Scientist: The binder covers a patch of loops and short strands on a bacterial methionine--tRNA ligase, where charged side chains flank a stretch rich in glutamine and tryptophan. The binder is an antibody Fv, numbered sequentially along each chain.

Target: MGKLLWQQAAFWPALGTLGIDVTTQDSPGEITIDDFVKVELKTARVKAVEPHPDADKLLVLTVEVGEEERTICAGIRQWWQPEQLVGKNIIIVANLAPRKLRGVLSQGMLLAVQDGDSVVPLTSMNPVQSGLRVS

Starting design: VH: QVQLQQPGAELVKPGTSMKLSCKASGYSFTNSIIHWVKQRPGQGLEWIGMIQARFGWTKYNENFKSKATLTVDKSSSTAYMQFSSLTSEDSAVYYCVRILVLPKYGTYFLAYWGQGTTLTVSS VL: DIVLTQSPASLAVSLGQRATISCRASESLDLDEYDDLHWYQQKPGQPPKLLIFRASDLESGIPVRFSGSGSRTDFTLTINPVEADDVATYYCHQNLNDPWTFGSGTKLEIK

Computed backbone of the complex, before any changes:
Amino acid sequence: MGKLLWQQAAFWPALGTLGIDVTTQDSPGEITIDDFVKVELKTARVKAVEPHPDADKLLVLTVEVGEEERTICAGIRQWWQPEQLVGKNIIIVANLAPRKLRGVLSQGMLLAVQDGDSVVPLTSMNPVQSGLRVS
Amino acid sequence: QVQLQQPGAELVKPGTSMKLSCKASGYSFTNSIIHWVKQRPGQGLEWIGMIQARFGWTKYNENFKSKATLTVDKSSSTAYMQFSSLTSEDSAVYYCVRILVLPKYGTYFLAYWGQGTTLTVSS
Amino acid sequence: DIVLTQSPASLAVSLGQRATISCRASESLDLDEYDDLHWYQQKPGQPPKLLIFRASDLESGIPVRFSGSGSRTDFTLTINPVEADDVATYYCHQNLNDPWTFGSGTKLEIK
């Protein structure tokens, strides 16, 4: 998985050289709408946030996704404290296979952007209900 | 280029307090996290703590909580470490260090080191 | 605190040969698909310089004769072939949990 991405990147021609435009070596290439719909993006509401008991980089978020509740580990602890996140709307990958991260099951992935050295979670422009599918 | 500028050397007397500076250039300081690392001869490297520039949040190695206070001045893009009361045990090289963040969030590490300030505490 | 134990404390290697430096962590350093173990080179009078991050990923601009391997608690930095420019002290570092810690260092010399 990660090794395949590395091999693809190493396979990519040395492109951003003088006189040659930067290629898509680090880009996954074009996808179809059928590929996009395989990823289930949903709105969620942060109900509780705890520091991860065994990984200082992680926060453990309890999130409401419609009628269900989930636990999501997010590597944003260096930039965000729990009280900033509780009550906020976020966007998650809802159909990511669950993963155990140092003893805590993570049931999805919080979407965020990197802005300089900062990591900023994504949200909706206006408050919305949790569990809505993003398109 | 990311650059962290530190004074090369400081000589101070025991029992005083002082503030080491770390001036950043070449990037947005407000979004940065600055770490501090101590190096004594024969002791290797010790992580002191970090400060998040935007809100001034800090985390400290427990061993340094009573010794050091980390602050920032956003208007001058400068991070500071202030010592409470200097002893000869504080003589060391002190580095400020900026993290490198990779595209997968939660993946970061100490990458951009200042040149270090050699602090000598002697009468 | 996560203790990183480096061995050997010093190492003398002939030019062109292989140097192997070990780092053992007191607990597993795995997080997600990676180990939070990093390797630094420090030459006298200079700050540490990042060589390898996440156990095996080579930092940009570092020669491929540097490589990292291992997982969980046992990690190795390999320099092959050793060149004169490699005379330095090498540190492993973990940033999985506070306090972040470093190994005690391995001094590499040319014999």

Colleague: Every structure and binding outcome here is computed, with nothing measured. I label binder residues heavy-chain or light-chain; unlabelled ones belong to the target.

Scientist: What happens with heavy-chain asparagine 31 to leucine, heavy-chain arginine 98 to histidine and light-chain aspartate 32 to alanine?

Colleague: That design is far less likely to bind, by the model. The original residues, respectively, hydrogen-bond to the Asp115 backbone and form salt bridges with Asp117 and Arg99. No reliable pose emerges for the variant, so losing those polar contacts is only a plausible cause.

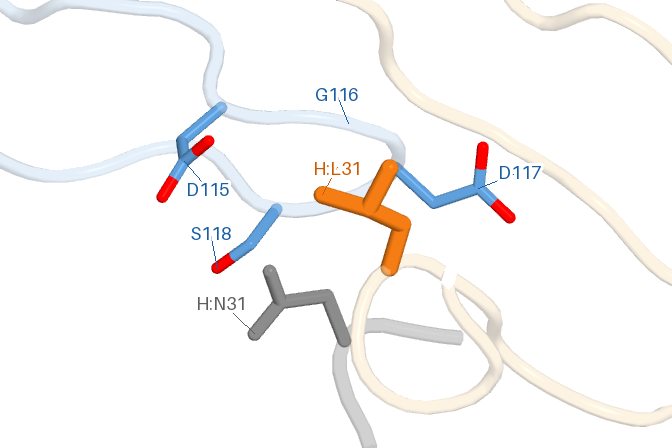
Heavy-chain asparagine 31 to leucine, overlaid on the parent pose near Asp115 and Ser118, with the old side chain gray, the new orange and the target blue. The close-ups each come from a single predicted structure, whose polar contacts are dashed; the description keeps to bonds found in a majority of the models.

Scientist: How about heavy-chain isoleucine 99 to histidine with light-chain asparagine 95 to tryptophan?

Colleague: It scores below the parent sequence. Histidine packs against Gln78 and Trp79, but tryptophan trades a hydrogen bond to Lys57 for packing. The binder shifts, and light-chain Asp30 loses its salt bridge to Arg102. The added bulk may not repay those losses.

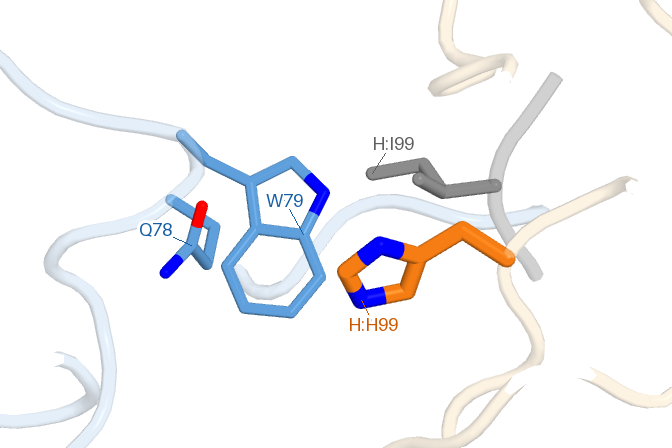
Heavy-chain isoleucine 99 to histidine beside Gln78 and Trp79.

Scientist: And heavy-chain tyrosine 105 to phenylalanine with light-chain aspartate 36 to glycine?

Colleague: Binding is predicted to be much weaker. Phenylalanine keeps the packing but lacks the hydroxyl that bonds to the Leu110 backbone, while glycine gives up a salt bridge to Lys57. Either loss could matter.

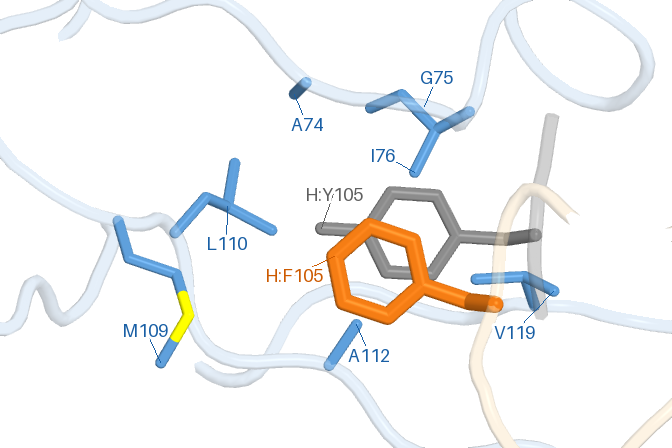
Heavy-chain tyrosine 105 to phenylalanine near Gly75, Leu110, Ala112 and Val119.

Scientist: Take heavy-chain isoleucine 99 to glycine and heavy-chain tyrosine 108 to glycine.

Colleague: The pair is inferior by the score. Isoleucine only grazes the target, but tyrosine lies against Lys57, Gln78 and Trp79 and hydrogen-bonds to the first two. Glycine there just brushes Gln78, and two glycines may also loosen the loop.

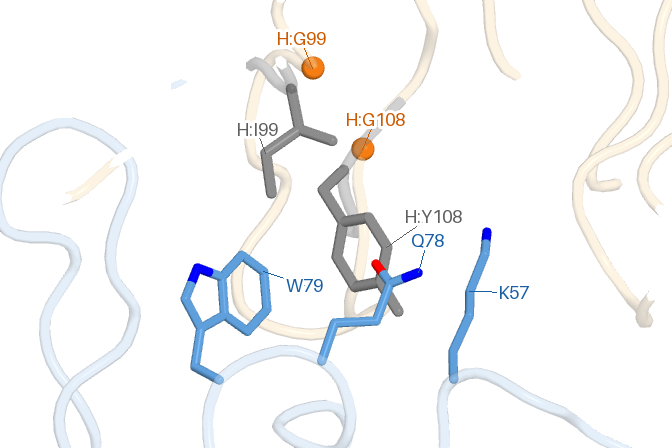
Heavy-chain tyrosine 108 and isoleucine 99, each to glycine, near Lys57, Gln78 and Trp79.

Scientist: What about heavy-chain isoleucine 99 to asparagine and heavy-chain tyrosine 108 to valine?

Colleague: This scores about level, and the parent sequence stays. Asparagine hydrogen-bonds to Gln78, and valine keeps the packing on Gln78 and Trp79, suggesting that an aromatic ring is dispensable here.

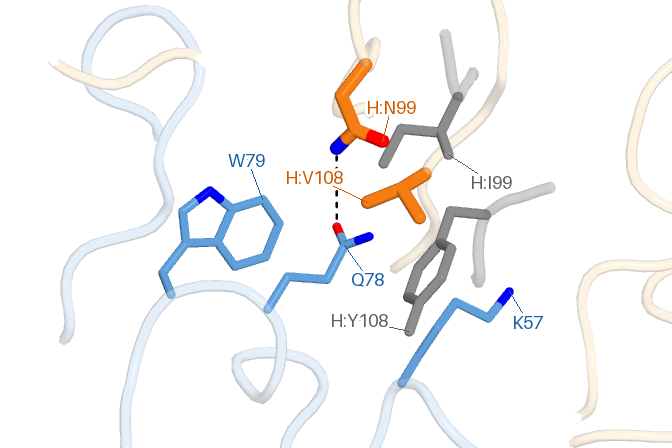
Heavy-chain tyrosine 108 to valine and isoleucine 99 to asparagine near Lys57, Gln78 and Trp79.

Scientist: What comes of heavy-chain glutamine 52 to asparagine with heavy-chain lysine 59 to arginine?

Colleague: It is predicted to bind more tightly and becomes the parent sequence. Both old residues hardly reach the target. Asparagine remains marginal, but arginine, with its broad array of donors, hydrogen-bonds to Gln78. That bond may explain the gain, though neither mutation is tested alone.

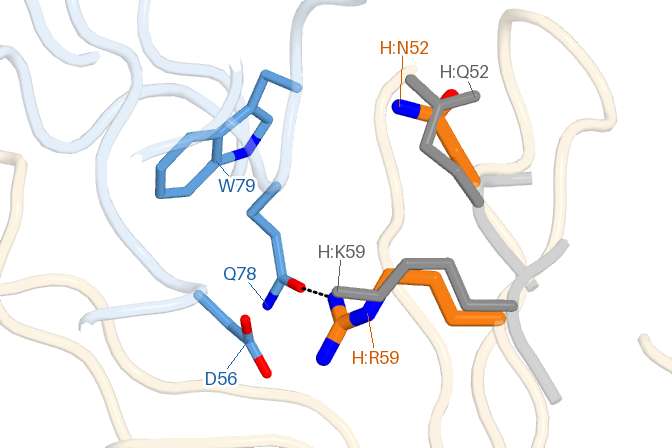
Heavy-chain glutamine 52 to asparagine and lysine 59 to arginine near Asp56, Gln78 and Trp79.

Scientist: From there, light-chain leucine 29 to alanine and light-chain leucine 96 to arginine?

Colleague: That scores far below the parent sequence. Alanine loses only a glancing contact with Arg102. Light-chain Leu96 packs against Ala55 and Arg102; its replacement gains a salt bridge to Asp54 but puts positive charge beside Arg102. Repulsion and lost packing probably outweigh the new bridge.

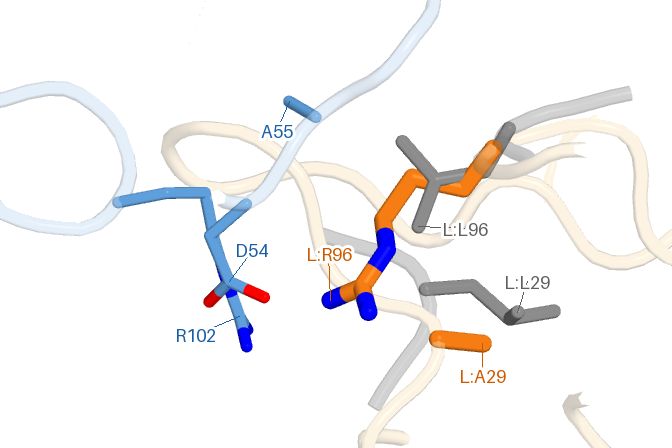
Light-chain leucine 96 to arginine and leucine 29 to alanine near Asp54, Ala55 and Arg102.

Scientist: And heavy-chain isoleucine 99 to aspartate with light-chain glutamate 59 to aspartate?

Colleague: The model makes it less likely to bind. The heavy-chain aspartate gains a hydrogen bond to Gln78, while the light-chain position stays off the target. The pose moves, but the contacts offer no clear explanation.

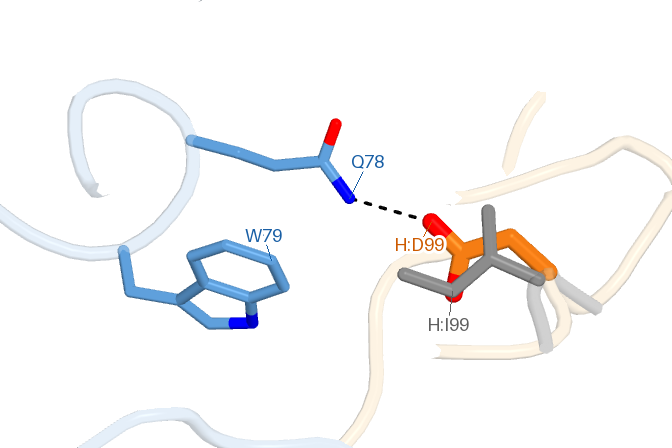
Heavy-chain isoleucine 99 to aspartate beside Gln78 and Trp79.

Scientist: How do light-chain arginine 54 to isoleucine and light-chain glutamate 59 to asparagine fare?

Colleague: Predicted binding is essentially unchanged, so neither is kept. Neither position holds a lasting contact with the target, before or after, which fits the result.

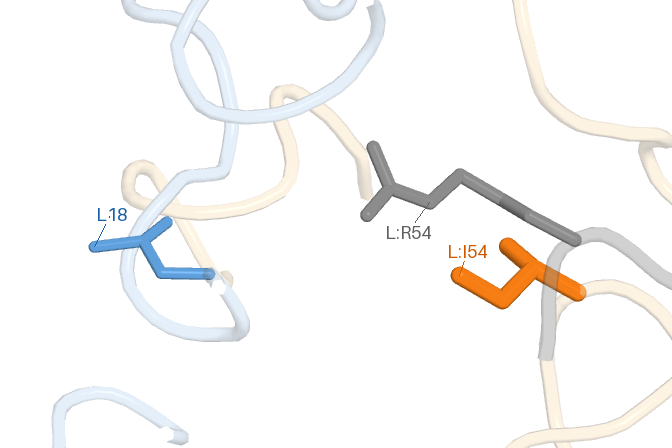
Light-chain arginine 54 to isoleucine, shown with Leu18.

Scientist: Consider heavy-chain lysine 104 to glutamine, heavy-chain tyrosine 108 to threonine and light-chain aspartate 98 to asparagine.

Colleague: This step is superior by the score, and all three enter the parent sequence. Glutamine removes a positive charge near Arg99, and asparagine removes a negative one near Asp56. Threonine, shaped like valine but bearing a hydroxyl, packs against Trp79 and hydrogen-bonds to Gln78. In the shifted pose, heavy-chain Arg59 forms a salt bridge with Asp56. Relieved repulsion probably helps, but the credit cannot be divided.

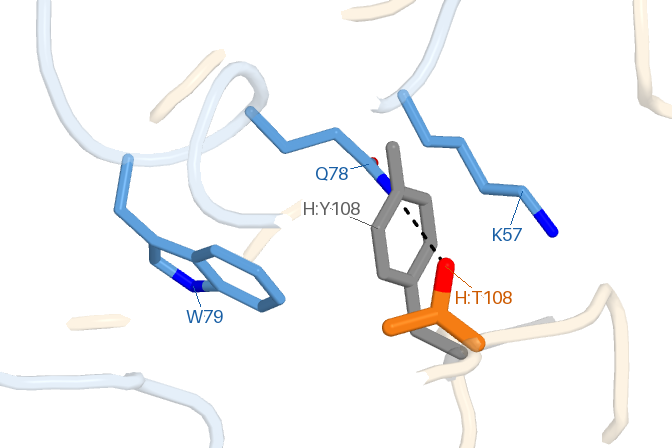
Heavy-chain tyrosine 108 to threonine near Lys57, Gln78 and Trp79.

Scientist: What about heavy-chain asparagine 31 to serine with light-chain asparagine 97 to threonine?

Colleague: It scores about the same, and the parent sequence stands. Serine replaces packing on Ser118 with a hydrogen bond from its own backbone, while threonine loses the hydrogen bond to Asp54. The changes may offset each other.

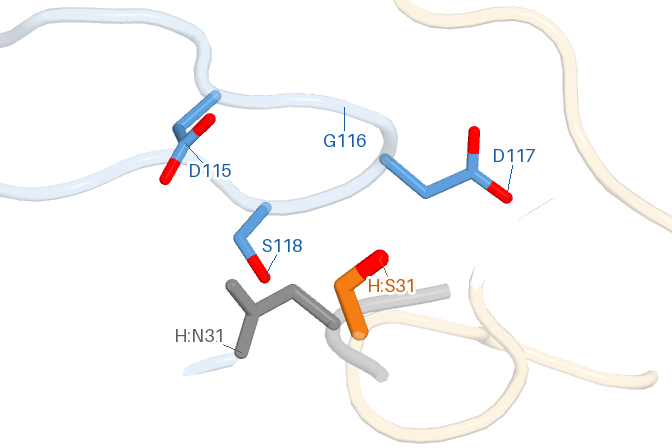
Heavy-chain asparagine 31 to serine near Asp115, Asp117 and Ser118.

Scientist: And heavy-chain isoleucine 99 to threonine with light-chain serine 60 to isoleucine?

Colleague: Weaker binding is predicted. Threonine, like isoleucine, only skims the target, and the light-chain position makes no stable contact. The cost may be indirect: as the pose shifts, heavy-chain His35 and Met50 lose Gln78, and light-chain Asn95 loses its bond to Lys57.

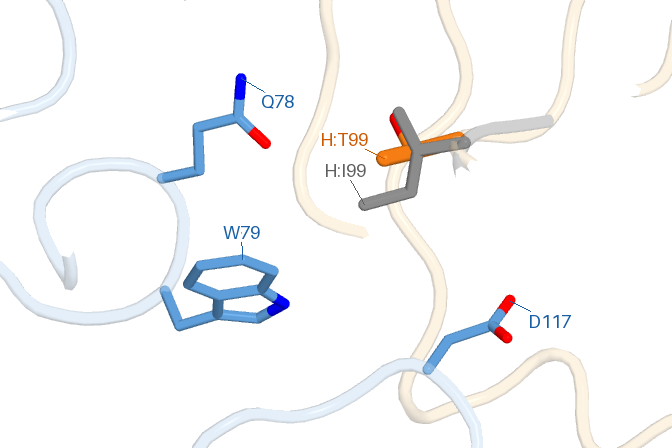
Heavy-chain isoleucine 99 to threonine near Gln78, Trp79 and Asp117.

Scientist: Suppose we combine heavy-chain asparagine 31 to tyrosine, light-chain leucine 29 to tryptophan and light-chain asparagine 98 to histidine.

Colleague: The result is far inferior by the score. The old residues sit against Ser118 and lightly touch Arg102 and Asp56, respectively. The model cannot place the variant confidently, so crowding by the larger rings is only a guess.

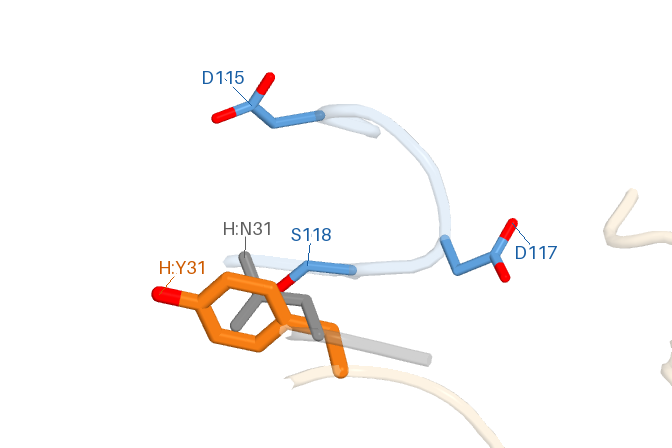
Heavy-chain asparagine 31 to tyrosine near Asp115, Asp117 and Ser118.

Scientist: What of light-chain serine 28 to aspartate, aspartate 30 to glycine and leucine 96 to glycine, all on that chain?

Colleague: They score below the parent sequence. The new aspartate hardly reaches Arg102, losing serine's backbone bond. The glycines make backbone hydrogen bonds but give up the salt bridge to Arg102 and the packing on Ala55 and Arg102. Backbone contacts seem a poor substitute.

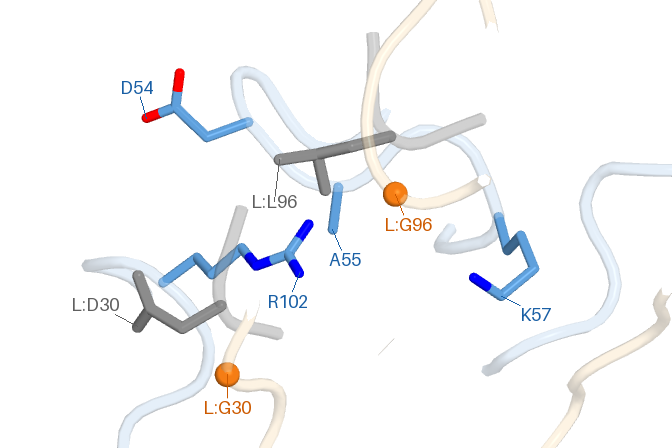
Light-chain leucine 96 and aspartate 30, each to glycine, near Asp54, Ala55 and Arg102.

Scientist: And heavy-chain serine 32 to asparagine, heavy-chain arginine 98 to alanine and light-chain asparagine 97 to alanine?

Colleague: By the model, this is much less likely to bind. The new asparagine grazes Asp117 as serine does, while the alanines remove the salt bridge to Asp117 and the hydrogen bond to Asp54. Since the Asp54 bond also disappears in a step that scores level, the salt bridge is the stronger suspect.

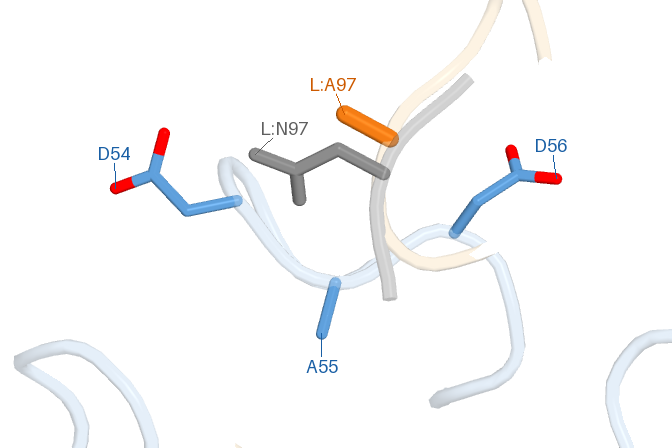
Light-chain asparagine 97 to alanine near Asp54, Ala55 and Asp56.

Scientist: Which design is best overall?

Colleague: The one carrying heavy-chain Asn52, Arg59, Gln104 and Thr108 with light-chain Asn98. It scores far above the start, and its predicted interface is confident.

Final design: VH: QVQLQQPGAELVKPGTSMKLSCKASGYSFTNSIIHWVKQRPGQGLEWIGMINARFGWTRYNENFKSKATLTVDKSSSTAYMQFSSLTSEDSAVYYCVRILVLPQYGTTFLAYWGQGTTLTVSS VL: DIVLTQSPASLAVSLGQRATISCRASESLDLDEYDDLHWYQQKPGQPPKLLIFRASDLESGIPVRFSGSGSRTDFTLTINPVEADDVATYYCHQNLNNPWTFGSGTKLEIK

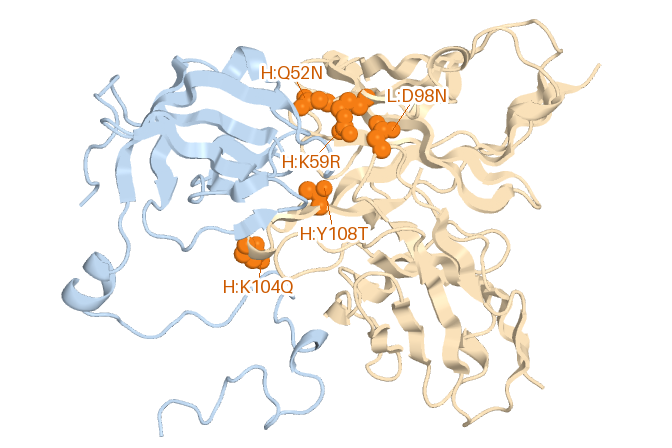
The final complex, with the target pale blue, the binder pale orange and the mutated side chains as orange spheres.

Scientist: So what does this target want from a binder?

Colleague: The predictions favor matched charges around a mixed polar and hydrophobic center. Heavy-chain Arg98 and Arg59 pair with Asp117 and Asp56, while light-chain Asp30, Asp32 and Asp36 pair with Arg102, Arg99 and Lys57. Gln78 suits hydrogen-bonding partners such as heavy-chain His35 and Thr108. Trp79 suits hydrophobic cover from heavy-chain Ile33, Trp57 and Val101, and light-chain Leu96 packs against Ala55 and Arg102.

The predictions also lean toward neutral residues at heavy-chain 104 and light-chain 98, a small polar one at heavy-chain 31, and keeping heavy-chain Ile99. They disfavor removing salt bridges, placing positive charge beside Arg102 and cutting packing residues to glycine. Because every step combines mutations, each single-position preference remains an inference.